Mutating a minibinder against a GrpB family protein

The target is a GrpB family protein from Fibrisoma montanum.

Target sequence: MGNQINVELVAHNFRWNLLAKEEGSLLANVLGDQLITVHHIGSTAIPTIAAKPILDLIPVVRSLEEFDRYRTRMEGIGYQWRGEYGLVGRRYCTKADPATGRKLIHLHFYSIGSPEIDRHVAFRDYLLDRPDVAQAYLREKTRCQQLHANDSQSYSQCKSEWIKRVEAEALTHFDLK

Starting minibinder sequence: MSKVRKFMLKMVKEASKELSPEEAEQAVEVMLDFVEERNSGDLEKMSEKELLKGFEKFIEAQRYETF

Predicted complex (target, then binder):
Amino acid sequence: MGNQINVELVAHNFRWNLLAKEEGSLLANVLGDQLITVHHIGSTAIPTIAAKPILDLIPVVRSLEEFDRYRTRMEGIGYQWRGEYGLVGRRYCTKADPATGRKLIHLHFYSIGSPEIDRHVAFRDYLLDRPDVAQAYLREKTRCQQLHANDSQSYSQCKSEWIKRVEAEALTHFDLK
Amino acid sequence: MSKVRKFMLKMVKEASKELSPEEAEQAVEVMLDFVEERNSGDLEKMSEKELLKGFEKFIEAQRYETF
């Protein structure tokens, strides 16, 4: 039995919004004035579609350089510090469920003004504004899940062209490009 | 594998100048697992061209994992 990462799409869990707010409050307590806001992003932020049960959050900070001084505090509240993890200008932090070892929350820290913030927030808000586009995304995720059920990275790559196109539509929709 | 690992570390550092040595090593471990999984396990048989393609696919996957 190999180490495979199953792609599981589950029905929307309305507790995800509550968990995102609770984690945002925890981060505010730890980071103080460094934290500007926390965005709940990705498919778990879109109630009309199924998603992998992993929360993706963008905590926006004043400065990544100053945020780096909080590494020990982040580790103290259960996060694994991943650095940029391939995406320049990000600090990636992950928290697993201590009972199961499964990934629970992924934090993608960006400084205020990063275009990565707009990319993700516009995409979420566009799908919230356009239920037809949200359902099309669900169909694309389902297609990619069926093709790559045991390979989370190939699943993500399978979706990338669809996301790239719709991300551009979202940015145009909100006049952010 | 030492040569493969060294090549991948070079690619990671060229892609991001701000990584600490620890962050770079963590990224390399994940990238090697990603590449190994897709090539039925034997990294030692992969050319530098194949490793570079694997690295590029990993970066693309990272850009779209959060949507």

All structures and binding effects described here are computed predictions, and none has been measured.

The first mutant puts lysine in place of Ser16, in the binder's first helix, and tyrosine in place of Ala61, in its fourth. The starting design has no reliable placement on the target, so neither old residue has known contacts. Predicted affinity is about the same. The placement stays uncertain, and the starting design remains the current lead.

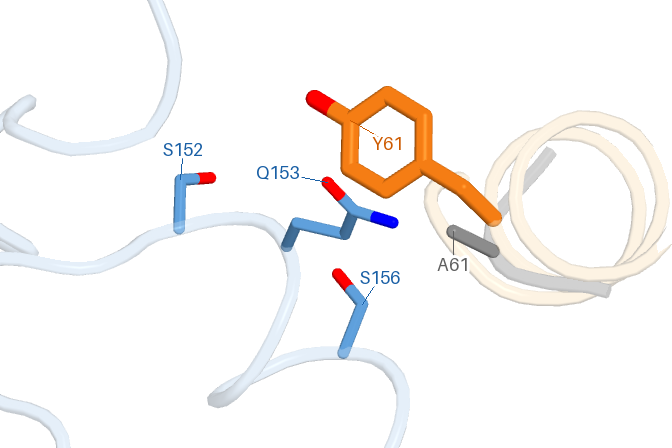
Tyrosine in place of binder Ala61, with the old side chain gray, the new one orange, and target Ser152, Gln153 and Ser156 blue. The close-ups each come from a single predicted structure, whose polar contacts are dashed; the discussion ignores those that don't recur across predictions.

Next come glutamine in place of Phe34, in the binder's second helix, and tyrosine in place of Gln62, in the fourth, again without known partners. The pair is computed to be unfavorable, and no dependable structure shows why.

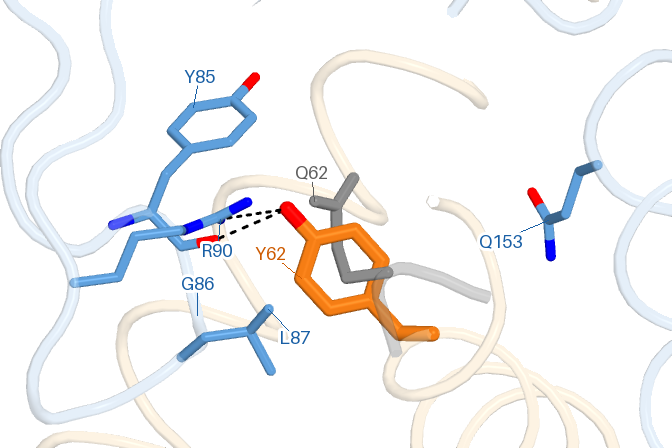
Tyrosine in place of binder Gln62, with target Tyr85, Leu87 and Gln153.

At the binder's tail we try valine in place of Phe67, whose contacts are unresolved. Predicted affinity is lower. This mutant cannot be placed reliably either, but since the mutation stands alone, we may infer that a large aromatic side chain is useful here.

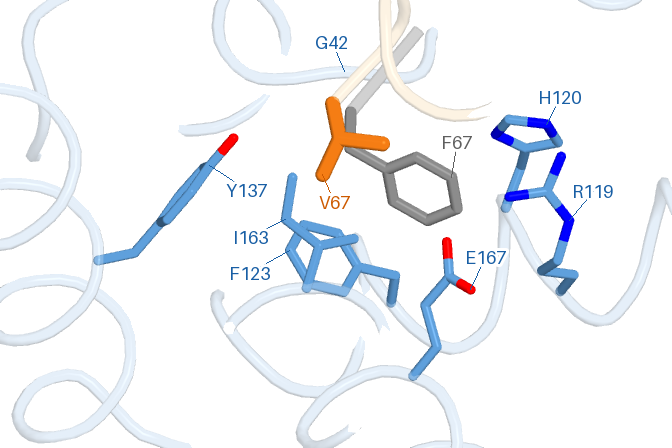
Valine in place of binder Phe67, with target Arg119, His120, Phe123 and Ile163.

Now take tyrosine in place of Leu19 and leucine in place of Glu65, both in binder loops, with proline in place of Ala61. None of the originals has assigned contacts. The combination is computed to be unfavorable. Proline may disturb the fourth helix, although there is no trustworthy complex to confirm it.

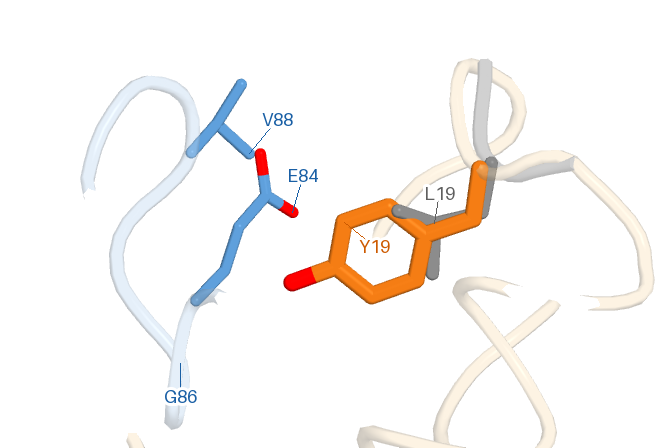
Tyrosine in place of binder Leu19, with target Glu84, Gly86 and Val88 and the old binder laid onto the new pose.

Another mutant alters helical binder positions with undefined partners: lysine in place of Phe34, phenylalanine in place of Glu37, and proline in place of Glu60. It has lower predicted affinity and no settled binding mode. Losing a hydrophobic residue at 34 or putting proline into a helix could each be responsible.

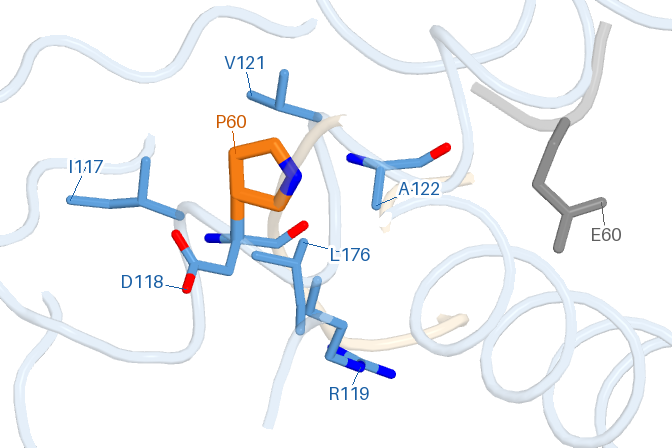
Proline in place of binder Glu60, with target Asp118, Arg119 and Ala122 and the old binder superimposed on the new pose.

We then put glutamate in place of Arg63, in the binder's fourth helix, and valine in place of Thr66, in its tail. What the originals touch is unknown. Predicted affinity is essentially unchanged. Contacts do emerge: Glu63 forms a salt bridge with target Arg119, and Val66 rests against target His108 and His120. Plausible as that chemistry looks, it brings no computed gain, and neither mutation is kept.

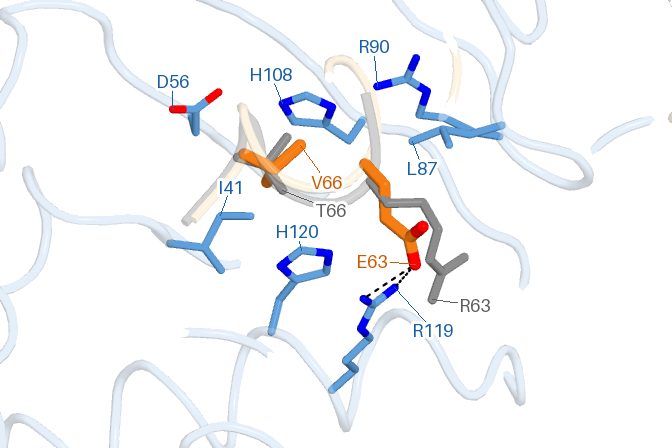
Valine in place of binder Thr66 and glutamate in place of Arg63, with target His108, Arg119 and His120.

What about asparagine in place of binder Arg63, still without defined partners in the current lead? This is computed to be neutral, and the docking is uncertain. The positive charge seems dispensable in the starting design.

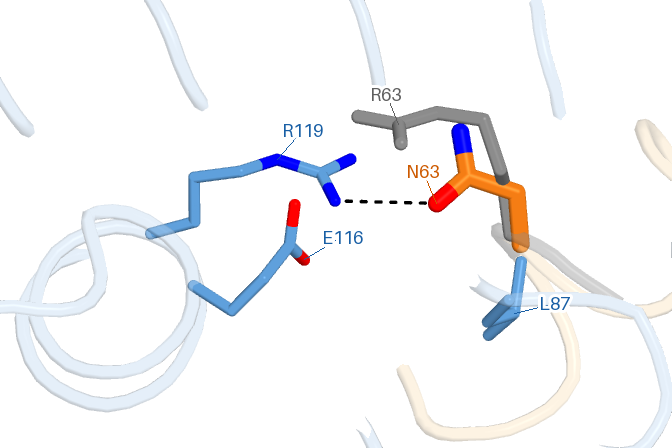
Asparagine in place of binder Arg63, with target Leu87, Glu116 and Arg119.

In the binder's second helix and the following loop, where contacts are also undetermined, we try proline in place of Glu22, arginine in place of Glu37, and lysine in place of Arg38. Predicted affinity holds about level. No clear interface appears, and the current lead stays.

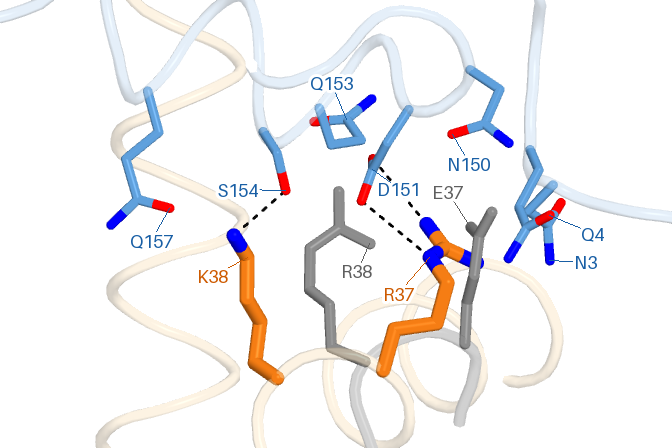
Lysine in place of binder Arg38 and arginine in place of Glu37, with target Asn150, Asp151 and Gln153.

The next mutant has lysine in place of Glu18 in the binder's first helix, phenylalanine in place of Tyr64 in the fourth, and leucine in place of Glu65. The old residues have no established partners. The set is computed to be neutral and is dropped. Lys18 makes no lasting contact, Phe64 lies against target Ser160, Ile163 and Lys164, and Leu65 meets target Ser156. That target helix apparently accommodates an aromatic ring, though without a net predicted benefit here.

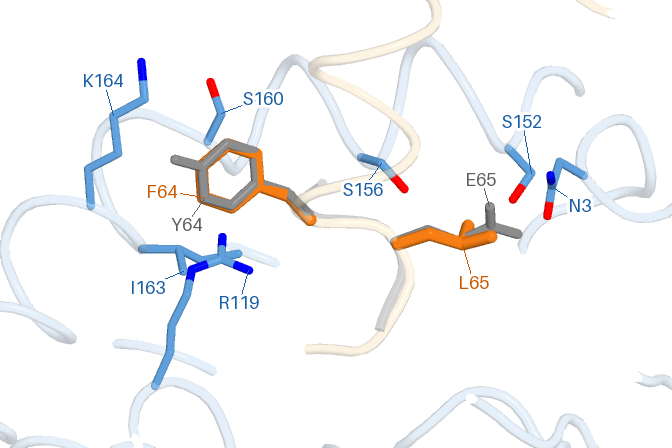
Phenylalanine in place of binder Tyr64 and leucine in place of Glu65, with target Ser156, Ser160, Ile163 and Lys164.

Staying in the binder's fourth helix, we put valine in place of Glu60 and tryptophan in place of Tyr64, both with unresolved contacts. Predicted affinity is lower, and the placement is doubtful. Tryptophan may be too bulky, or branched valine may suit the helix poorly.

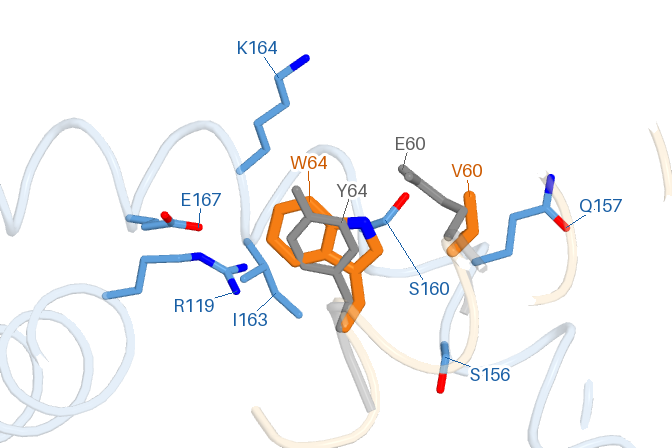
Tryptophan in place of binder Tyr64 and valine in place of Glu60, with target Gln157, Ser160, Ile163 and Lys164.

Now consider alanine in place of Glu37 in the binder's second helix and glycine in place of Thr66 in the tail, neither with known contacts. Predicted affinity is much higher, and this mutant becomes the current lead. Ala37 nestles against target Gln153. The backbone of Gly66 hydrogen bonds to the backbone of target Gly42 and to target His120. Glycine probably lets the tail bend and approach closely, while alanine may fit where a long acidic side chain does not. Because they arrive together, we cannot divide the credit.

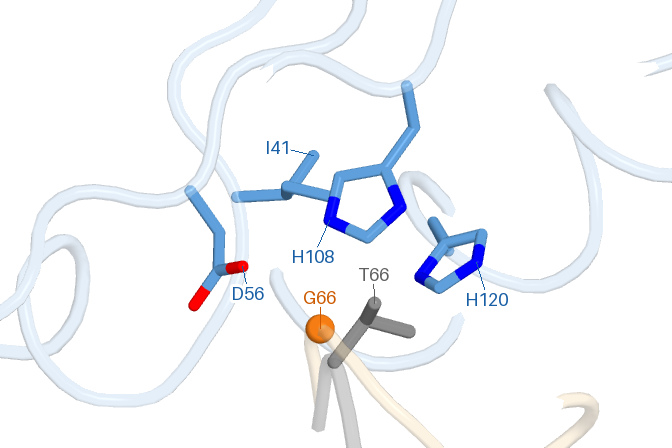
Glycine in place of binder Thr66, with target Ile41, Asp56, His108 and His120.

On that background we put methionine in place of Val30, a second-helix residue touching target Tyr85, and glutamate in place of Gly41, a third-helix residue with no consistent target contact. The pair is computed to be favorable and is carried forward. Met30 reaches both Tyr85 and Gly86 of the target, while Glu41 finds no steady partner. Binder Asp33 trades its packing against target Tyr85 for a backbone hydrogen bond to target Gln153. The longer methionine may cover the target loop better, and glutamate may stabilize its own helix.

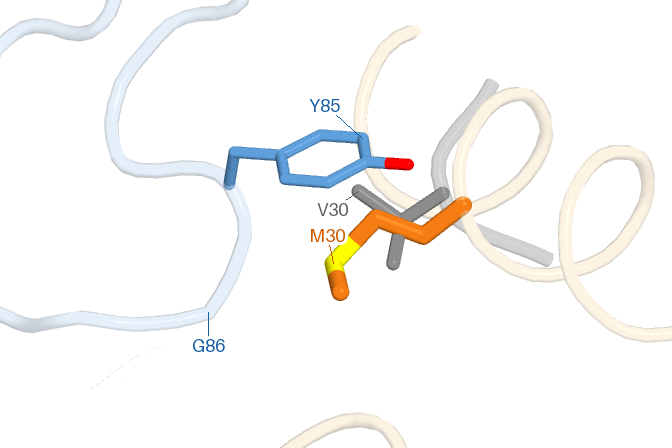
Methionine in place of binder Val30, with target Tyr85 and Gly86.

Next are glutamate in place of Gln26 and aspartate in place of Glu29, in the binder's second helix, with serine in place of loop residue Arg38. Gln26 leans on target Arg82 and Gly83, Glu29 forms a salt bridge with that arginine, and Arg38 hydrogen bonds to target Gln153. Predicted affinity is higher, so all three join the current lead.

Glu26 retains the Gly83 contact, Asp29 preserves the salt bridge, and Ser38 only grazes target Asp151 and Gln153. Binder Asp33 returns to target Tyr85, and binder Phe34 and Gly54 take over from Asp33 and Ala37 at target Gln153. Extra negative charge near target Arg82 may help, as may the room left by the smaller serine.

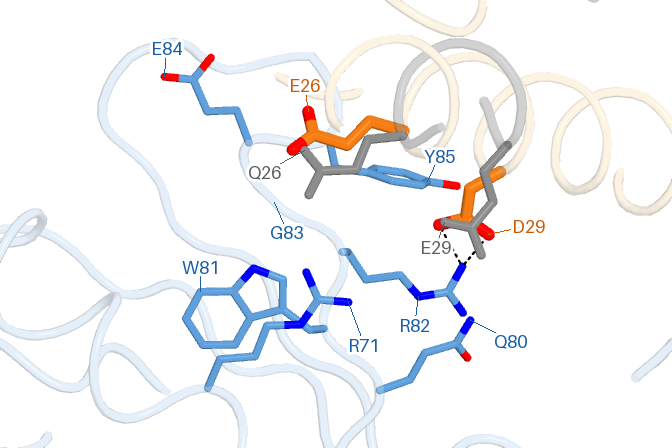
Glutamate in place of binder Gln26 and aspartate in place of Glu29, with target Arg82, Gly83 and Tyr85.

In the binder's loops we try serine in place of Asn39, which brushes target Asp151, and lysine in place of Gly66, whose backbone bonds to target Gly42 and His120. This is computed to be unfavorable, and the current lead stands. Ser39 has no stable contact. Lys66 presses against target Ile41, Asp56, His108, Tyr110 and His120 and hydrogen bonds to His120, while binder Gln62 picks up target Leu87. However, the Gly42 bond is gone, and the lysine sits near the positive charges of target Arg90 and Arg119. Those costs plausibly outweigh the added packing, though the serine may contribute too.

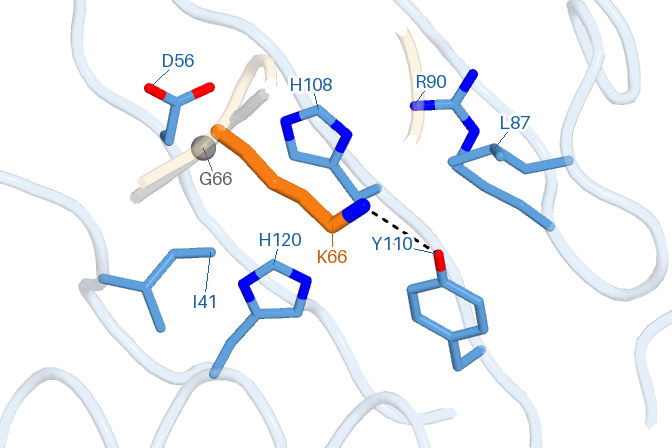
Lysine in place of binder Gly66, with target Asp56, Arg90, His108 and His120.

Back in the binder's fourth helix, we put glycine in place of Ala61, which lightly touches target Gln157 and Ser160. The mutant has higher predicted affinity and becomes the current lead. Gly61 merely skims Gln157, so its own contacts do not explain the gain. Elsewhere, binder Asn39 and Lys57 gain backbone hydrogen bonds to target Asp151 and Gln157, respectively, while binder Gly54 loses its bond to target Gln153 and binder Arg63 leaves target Leu87. Removing the methyl group may let the helix settle differently in this background, although tyrosine here, paired with another mutation, carried no evident penalty in the starting design.

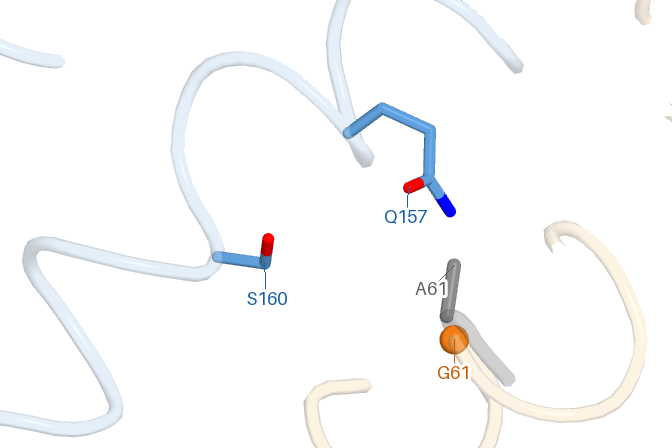
Glycine in place of binder Ala61, with target Gln157 and Ser160.

This mutant is the best design overall, with a confidently modelled interface and much higher predicted affinity than the start. It carries Glu26, Asp29, Met30, Ala37, Ser38, Glu41, Gly61 and Gly66.

Final sequence: MSKVRKFMLKMVKEASKELSPEEAEEAVDMMLDFVEASNSEDLEKMSEKELLKGFEKFIEGQRYEGF

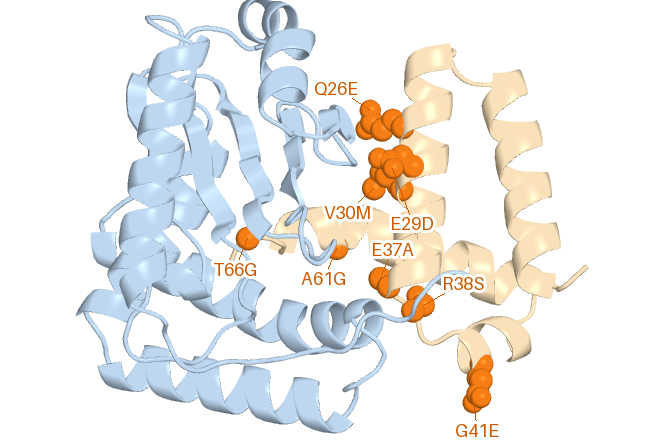
The whole final complex, with the target pale blue, the binder pale orange, and side chains that differ from the start as orange spheres.

So what does this target want? Along the binder's second helix, the predictions favor acidic residues at 29 and 33 to pair with target Arg82, and glutamate at 26 and methionine at 30 against the loop around target Tyr85. They favor small residues at 37 and 38, where Ala37 makes backbone hydrogen bonds with target Ser152 and Gln153. Binder Phe34 and Phe58 supply aromatic packing against that same glutamine.

Toward the tail, the predictions favor glycine at 61 and 66, with aromatic rings nearby: binder Tyr64 against target Ser160, Ile163 and Lys164, and binder Phe67 among target Arg119, His120, Phe123 and Ile163. They argue against shrinking Phe67 to valine. Less certainly, since these mutations came in combinations, they also disfavor lysine at 66, tryptophan at 64, polar replacements for Phe34, and proline in the fourth helix.